# Changing a minibinder against molybdenum cofactor biosynthesis protein B

The target was molybdenum cofactor biosynthesis protein B from Bacillus cereus.

Target sequence: MSVTEHKKQAPKEVRCKIVTISDTRTEETDKSGQLLHELLKEAGHKVTSYEIVKDDKESIQQAVLAGYHKEDVDVVLTNGGTGITKRDVTIEAVSALLDKEIVGFGELFRMISYLEDIGSSAMLSRAIGGTIGRKVVFSMPGSSGAVRLAMNKLILPELGHITFELHRQ

Starting binder sequence: DDVEEFNEIFSGPEAARLRERFARLLARYFRAYERYRETGDREAYAEAVETLEELMSEVQREVEERPELLPILIRLFFLYMRMFIRLQQ

Predicted complex (target, then binder):
């Protein structure tokens, strides 16, 4: 068998919108949003849009759709509002917008969180990933630990590749 | 390419037990995917989707049973994400 050429396409610089869902945070106090900025920059990506919105279905959906409509955004990353209480509406709000869900993202996040971070409390934390048109959305909990876990274990290693696949037409 | 990456994921002895099971799922996926790409057959698309869902279900089961395999299973999840997104094109 011939040696297969190992040409991996270089990951693209991915242009991201960050949405923090919180009733109380400001840009100065949004530590998990700041961490998202830092992790994306360290990985060679760009944050082209950032906003903080309330724990409200319409506000969340408006922020995600604003990212979807911007030509300089490839990916929307949300943090916050993903628990299982009545106030935690991000998963439902984002799920309603997705064309297709990346099934298993939330389950794998919880399993990794269980094993490496917060133990059985992970069963109460939700996350979702999916596509809208040629763009991808990931939603994760709003703690610094959750952001590190989701970004380093699940999102950043593949962000360039999945964005490339979405634009491959 | 996806086949090469699959082979690298399962090149170690720790993953050998899983190789045959996931290889069968991958082969079913590629057969359905190629038919869908060549013909637009909606049943081939549905079979490809179902096979990816089965693959992800197996990954989740294995993480629960064999957490020491987590690094390998995360690599399978990455392959799954690329195939899933490519299928939606």
């Amino acid at each position: 068998m011939s040696v297969t050429e190992h040409k991996k396409q270089a990951p693209k610089e991915v242009r991201c919108k960050i949405v923090t869902i919180s009733d109380t945070r400001t840009e100065e106090t949004d530590k998990s949003g700041q961490l998202l900025h830092e992790l994306l920059k360290e990985a060679g990506h760009k944050v082209t849009s950032y906003e903080i919105v309330k724990d409200d279905k319409e506000s969340i959906q408006q922020a995600v759709l604003a990212g979807y409509h911007k030509e300089d955004v490839d990916v929307v990353l949300t943090n916050g509002g993903t628990g299982i209480t009545k106030r935690d509406v991000t998963i439902e709000a984002v799920s309603a917008l997705l064309d297709k869900e990346i099934v298993g993202f939330g389950e794998l996040f919880r399993m990794i969180s269980y094993l490496e971070d917060i133990g059985s409390s992970a069963m109460l934390s939700r996350a979702i990933g999916g596509t809208i048109g040629r763009k991808v959305v990931f939603s994760m909990p709003g703690s610094s630990g959750a952001v590190r876990l989701a970004m380093n274990k699940l999102i950043l290693p593949e962000l360039g590749h999945i964005t490339f696949e979405l634009h491959r037409q | 390419d996806d086949v090469e990456e699959f082979n690298e994921i399962f090149s170690g002895p720790e993953a050998a037990r899983l190789r045959e099971r996931f290889a069968r799922l991958l082969a079913r996926y590629f057969r359905a995917y190629e038919r869908y790409r060549e013909t637009g057959d909606r049943e081939a698309y549905a079979e490809a989707v179902e096979t990816l869902e089965e693959l992800m279900s197996e990954v989740q089961r294995e993480v629960e049973e064999r957490p020491e395999l987590l690094p390998i299973l995360i690599r399978l999840f990455f392959l799954y994400m690329r195939m899933f997104i490519r299928l939606q094109q």

All structures and effects on binding described here were computed predictions, not measurements.

## Mutant 1

Binding was evaluated for E54->R + Q60->R + R66->E + F78->H, which was predicted to help binding relative to the starting sequence. On binder helix 3, Q60 had rested against target E107; R60 formed a salt bridge with it and also reached target M111. On helix 4, H78 gave up the phenylalanine's contact with target L154, kept target P157 and E158, and hydrogen-bonded to the backbone of target K153.

Binder positions 54 and 66 made no lasting target contact, so the new polar interactions were the likeliest explanation, although neither was tested alone. This mutant became the parent sequence.

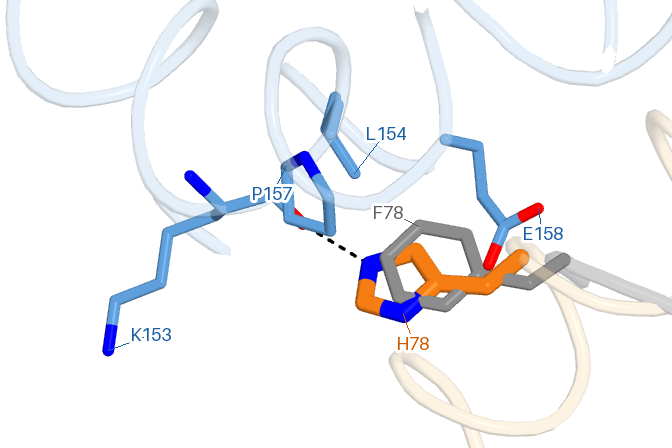
F78->H beside target K153, L154, P157 and E158, with the old side chain gray, the new one orange and target residues blue. Here and below, any dashes link polar atoms that lie close in one sampled model; the description keeps to bonds found in a majority of the models.

## Mutant 2

Next came Y36->W + E64->A, and the resulting binder was predicted to be about as tight as the parent sequence. Binder position 36, on helix 2, stayed off the target. E64 had leaned on target M111, which the shorter alanine only grazed, suggesting that this contact was dispensable. Neither change was kept.

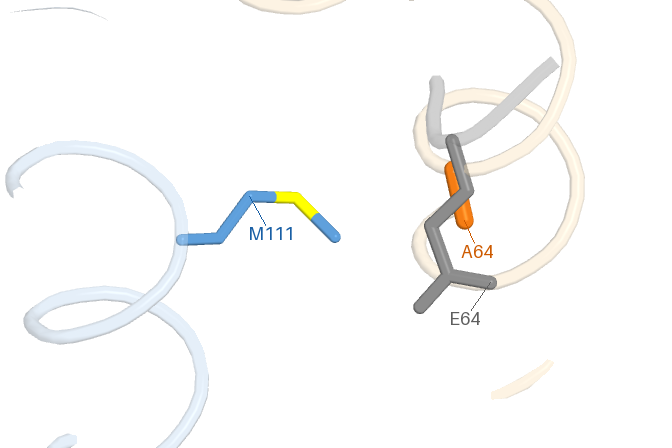
E64->A beside target M111.

## Mutant 3

The R60->K + E64->Y + H78->W + R82->L variant was a far weaker predicted binder than the parent sequence. It could not be placed reliably on the target, so its new contacts were unknown. The changes removed the histidine that bonded to target K153 and the arginines that paired with target E107 and E158. Leucine cannot form a salt bridge, but no single change could be blamed, and all were discarded.

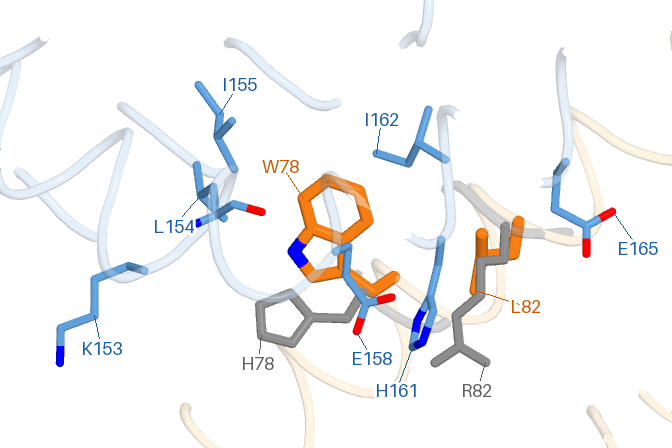
H78->W + R82->L with target K153, E158 and H161.

## Mutant 4

Relative to the parent sequence, R60->F + I74->K + H78->K + I85->A seemed to strongly disfavor complex formation in the prediction. No dependable binding arrangement emerged. Binder I74 had lain against target I112 and K153, so a lysine there may have put positive charge beside both a hydrophobic side chain and another lysine. Binder I85, which had covered target I162, E165 and L166, was shortened at the same time. The parent sequence stayed.

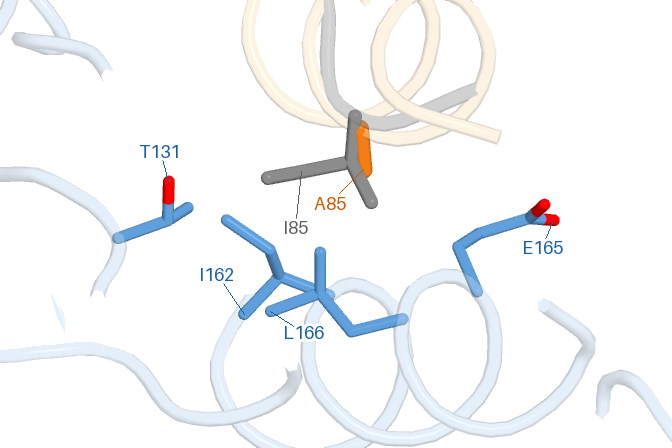
I85->A with target I162, E165 and L166.

## Mutant 5

The prediction for L70->I + H78->R + R82->K on the target was a probable impairment, and a large one. Yet binder R78 kept the backbone hydrogen bond to target K153, and K82 kept the salt bridge to target E158. Binder I70 touched target M111 and L115 instead of L115 and E116, while binder R60 and E64 lost M111. These modest shifts did not explain the size of the drop. The mutant was set aside.

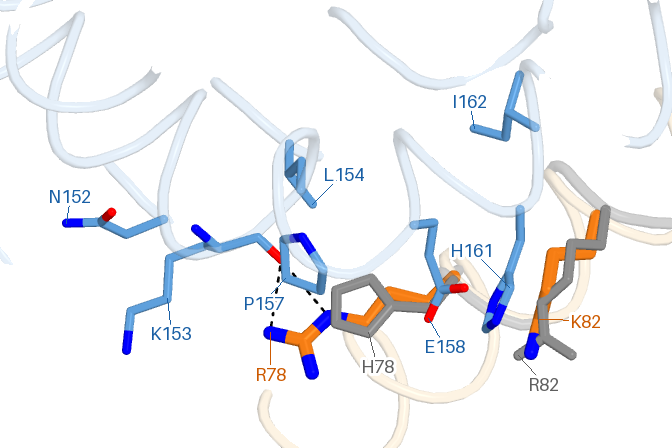
H78->R + R82->K with target K153, P157, E158 and H161.

## Mutant 6

D2->E + E20->G + F22->Y in the binder was expected to raise affinity for the target. None of the replaced residues, on helices 1 and 2, had held a steady target contact. The new E2 lay near the like-charged target E165, and binder Y45, E53 and E64 lost contacts with target K100, V103 and M111, respectively. The contacts did not explain the gain, which may have come from how the binder's helices settled together. This became the parent sequence.

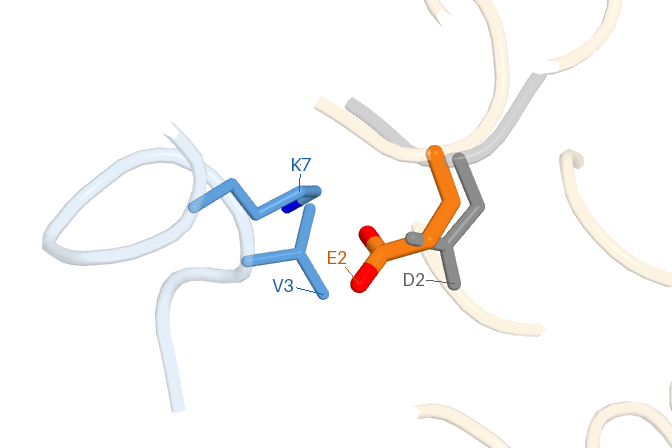
D2->E with target V3 and K7.

## Mutant 7

Binding was evaluated for R60->F + I85->A, which slightly helped predicted binding. Binder F60 gave up the salt bridge but still lay against target E107 and M111, and aromatic rings generally pair well with methionine. Binder A85 kept target I162 and L166 while losing E165. Binder M81 gained target I162 and binder Q88 gained target L166, perhaps because alanine let helix 4 sit closer.

Both changes entered the parent sequence. Both had also appeared in mutant 4, which pointed to its lysines at 74 and 78 as the likelier trouble there.

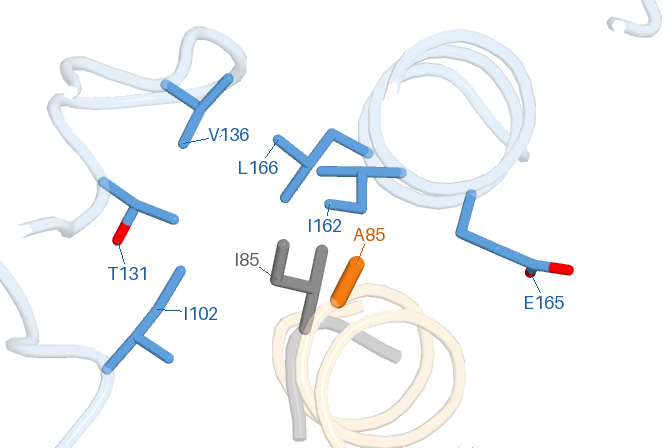
I85->A with target I102, I162, E165 and L166.

## Mutant 8

With R82->Q + R86->D, the resulting binder was modelled as far looser than the parent sequence. The two helix 4 arginines had formed salt bridges with target E158 and E165. Binder Q82 offered E158 a hydrogen bond instead, and D86, despite bonding to target H161, brought negative charge next to E165. Losing charge complementarity on this acidic patch was the likely cost. The arginines were retained.

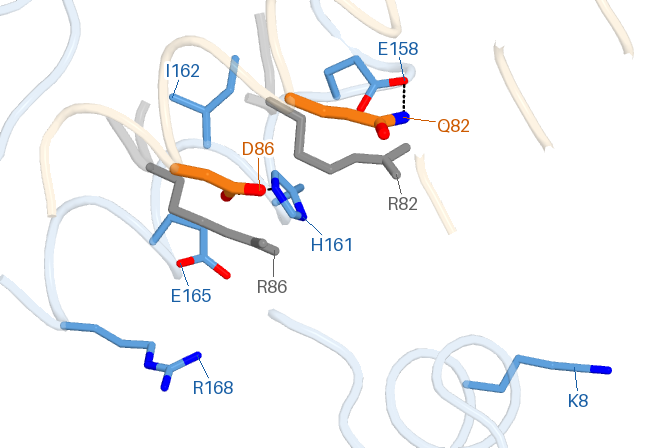
R82->Q + R86->D with target E158, H161, E165 and R168.

## Mutant 9

The H78->A + R82->E + F84->R variant was predicted to bind much more weakly than the parent sequence. Its position on the target was uncertain, leaving only the old contacts to reason from. Alanine could not replace the side-chain hydrogen bond to target K153, glutamate would face the acidic target E158, and arginine would bring a positive charge where binder F84 had covered target K100, E101 and I102. Nothing was carried forward.

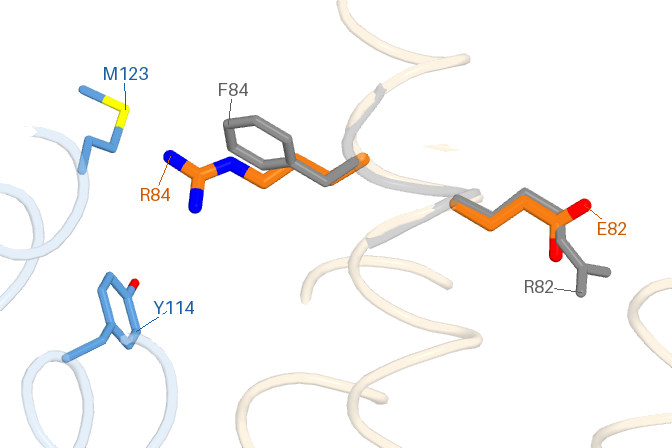
F84->R + R82->E with target Y114 and M123, the parent binder overlaid on the mutant's pose.

## Mutant 10

Compared with the parent sequence, V63->R + L70->M + R82->Y was predicted to heavily disfavor complex formation. No trustworthy complex was found. Binder V63 and L70 had shared target M111, with L70 also reaching target I112, L115 and E116. Arginine may have suited that largely hydrophobic patch poorly, while tyrosine at 82 removed the charge that paired with target E158. The changes were dropped.

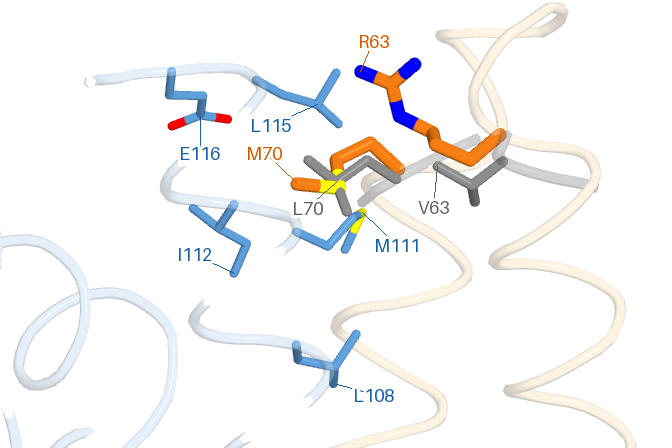
L70->M + V63->R with target M111, I112, L115 and E116.

## Mutant 11

For V63->F + P67->W + Q89->K, the computed verdict was a probable severe impairment. Binder W67 added target M111 and Y114 to the proline's contact with L115, but F63 lost the valine's hold on M111. At the binder's tail, K89 traded contact with target R168 for a backbone hydrogen bond to target Q169. The bulky rings may have shifted helix 4, since binder M81 also lost target I162. The parent sequence stood.

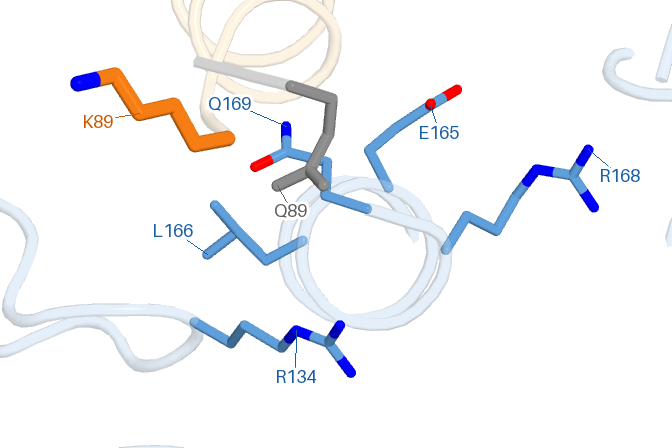
Q89->K with target E165, L166, R168 and Q169.

## Mutant 12

F60->N + Y80->E in the binder was expected to lower affinity sharply. The mutant had no well-defined place on the target. Asparagine offered less surface than binder F60 had laid on target E107 and M111. Binder Y80 had only brushed target I102 and V103, but a charged glutamate near these hydrophobic residues could still have been costly. Neither change was adopted.

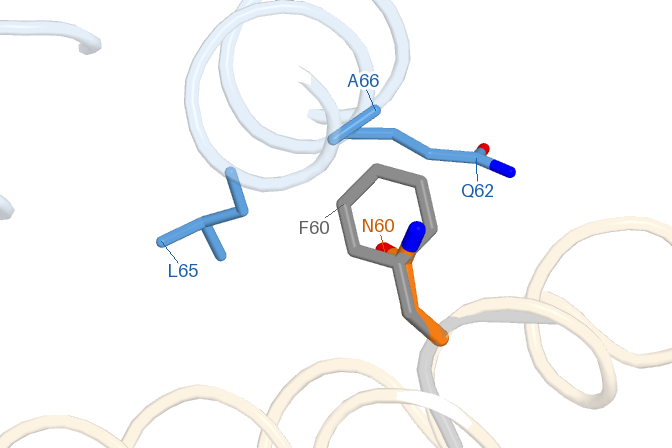
F60->N with target Q62, L65 and A66, the parent binder overlaid on the mutant's pose.

## Mutant 13

Binding was evaluated for Y80->M + R86->H, which greatly hurt predicted binding. Binder M80 lost even the tyrosine's light touch on target I102 and V103. Binder H86 only skimmed target E165 and Q169, without the arginine's salt bridge to E165. As in mutant 8, losing that bridge was a plausible cause, though again it was not isolated. The parent sequence was kept.

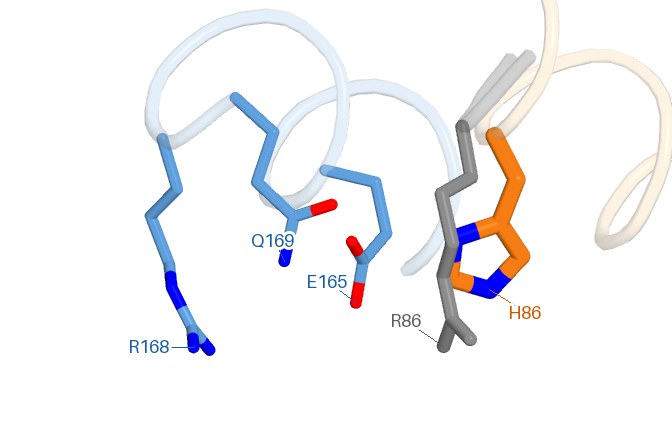
R86->H with target E165, R168 and Q169.

## Mutant 14

The L18->F + F77->L + H78->K + M81->F variant was computed to be a far weaker binder than the parent sequence. Its placement was too uncertain to assign contacts. Binder L18 had been off the interface, but F77 had sat on target I102, G104, F105 and L108, and M81 on target I102, F138, E158 and I162. The replacements at 77 and 81 were still hydrophobic, so shape may have mattered, as may the loss of binder H78. All were discarded.

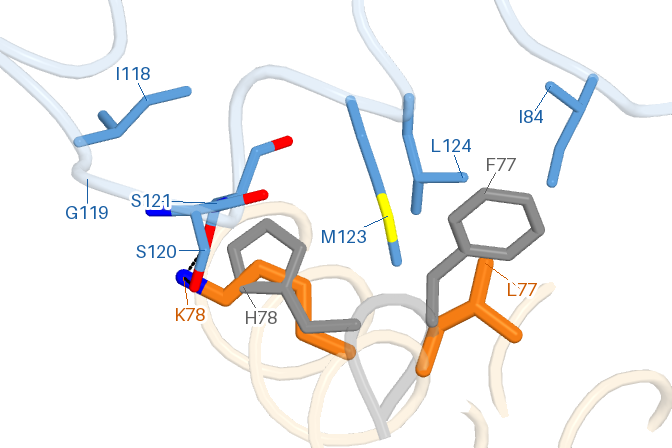
H78->K + F77->L with target I118, M123 and L124, the parent binder overlaid on the mutant's pose.

## Mutant 15

E43->R + F77->Y + H78->R + A85->I was modelled as a probable major impairment. Binder R43 stayed off the target, R78 kept the bond to target K153, and I85 regained target E165 and added I102. Binder Y77 hydrogen-bonded to the backbone of target I102, V103 and F105, while binder L70 lost target M111 and I112.

Burying a hydroxyl may have cost more than its bonds repaid, although H78->R, shared with mutant 5, was also a suspect. The parent sequence was unchanged.

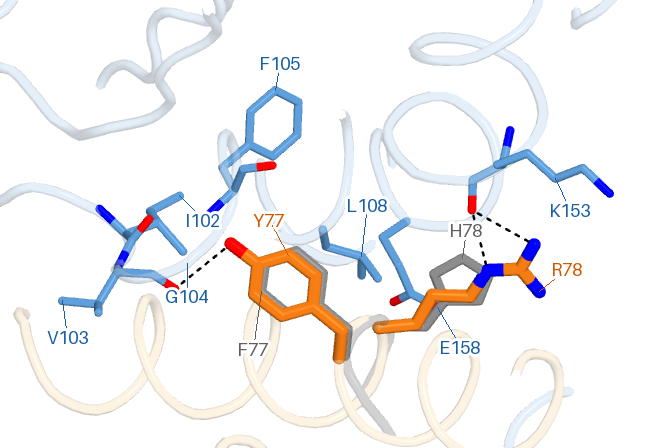
F77->Y + H78->R with target I102, V103, F105 and K153.

## Mutant 16

Against the parent sequence, F60->N + M81->H + R82->M + R86->Q seemed to strongly disfavor the modelled complex. No reliable arrangement remained. The changes put polar residues where the binder had covered target M111, I102 and F138, and removed the charges that paired with target E158 and E165. Any of these losses could have contributed, and the mutant was dropped.

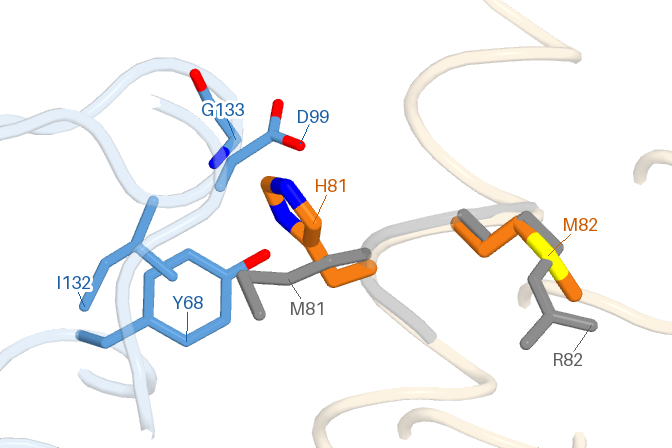
M81->H + R82->M with target Y68, D99 and I132, the parent binder overlaid on the mutant's pose.

## Mutant 17

The forecast for H78->R + R82->K + F84->R on the target was a probable steep impairment. The binder could not be positioned with confidence. It repeated two changes from mutant 5 and replaced the ring that had rested on target K100, E101 and I102. Positive charge along helix 4 was apparently not sufficient, despite the nearby target glutamates. None of the changes was kept.

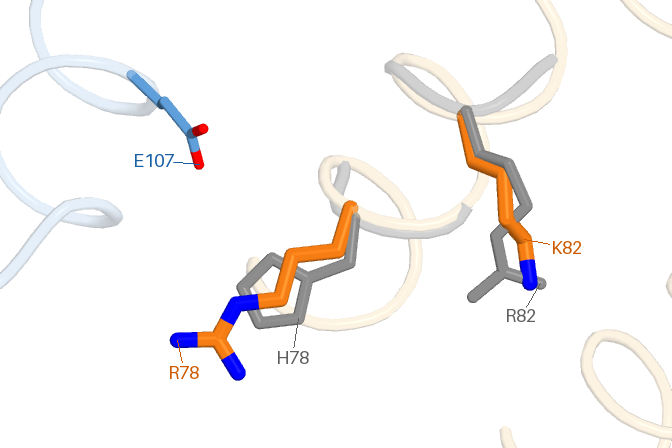
H78->R + R82->K with target E107, the parent binder overlaid on the mutant's pose.

## Mutant 18

L70->F + H78->K in the binder was expected to lower affinity greatly. Binder F70 kept target M111, I112 and L115 and exchanged E116 for L108. Binder K78 still lay against target P157 and E158 but lost the backbone bond to K153. Either the larger ring or the lysine could have disturbed the seating of helix 4. The parent sequence remained.

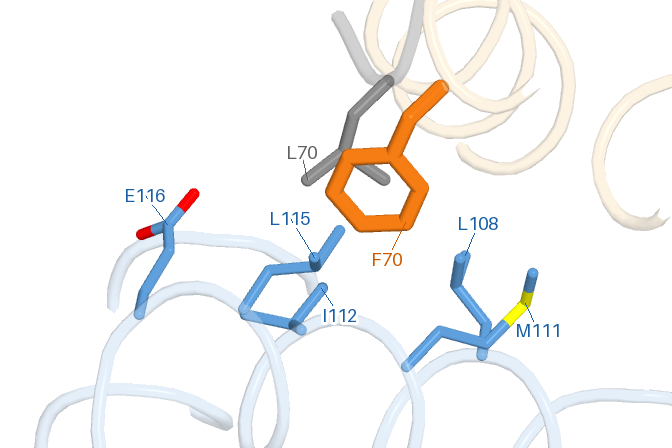
L70->F with target L108, M111, I112, L115 and E116.

## Mutant 19

Binding was evaluated for L26->I + H78->Q, which neither clearly helped nor hurt predicted binding. Binder position 26, on helix 2, remained off the interface. Q78 reproduced the histidine's hydrogen bond to the target K153 backbone and its contacts with target P157 and E158, suggesting that a neutral donor of similar reach could do the same job. With no gain, the changes were not adopted.

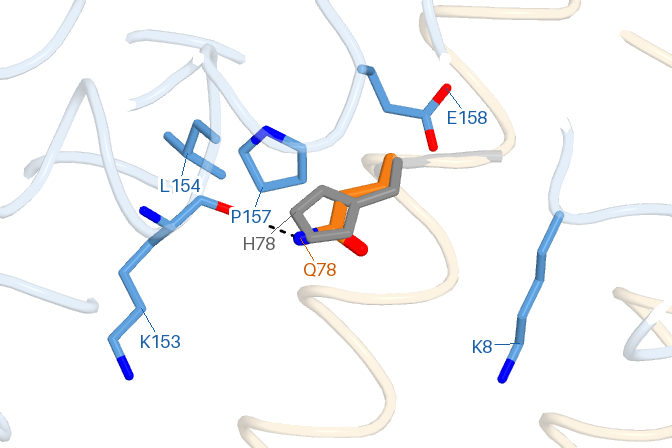
H78->Q with target K153, P157 and E158.

## What the predictions favored

The best design was mutant 7, predicted to bind far better than the start. It carried D2->E + E20->G + F22->Y + E54->R + Q60->F + R66->E + F78->H + I85->A.

Final binder sequence: DEVEEFNEIFSGPEAARLRGRYARLLARYFRAYERYRETGDREAYAEAVETLERLMSEVFREVEEEPELLPILIRLFHLYMRMFARLQQ

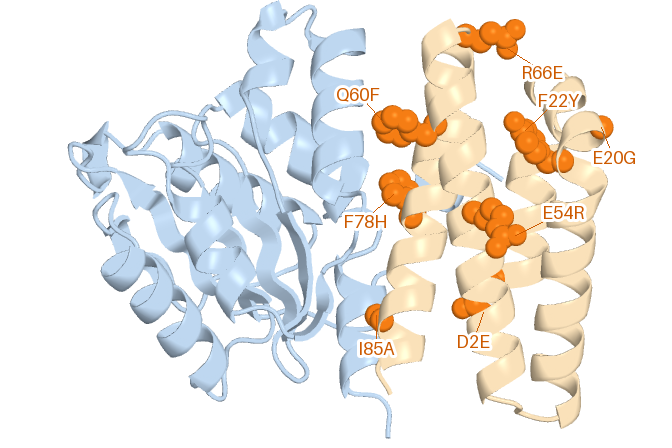
The whole final complex, with the target pale blue, the binder pale orange and side chains that differ from the start as orange spheres.

Because changes always came in groups, preferences at single positions were inferences. The predictions favored an interface carried by binder helix 4, with hydrophobic F77, M81 and F84 gathered around target I102. Binder V63, P67, L70 and I74 covered the target helix bearing M111, I112 and L115. Arginine and phenylalanine both served at binder position 60, with a slight edge for phenylalanine when paired with a small alanine at 85.

On the polar side, the predictions favored a medium-sized hydrogen-bond donor at binder position 78, histidine or glutamine, for the target K153 backbone, and arginines at 82 and 86 for target E158 and E165. They disfavored mutants that replaced either arginine, put lysine or arginine at 78, introduced charge at 63, 74, 80 or 84, added bulky rings at 63, 67 or 70, or reshaped binder F77 and M81.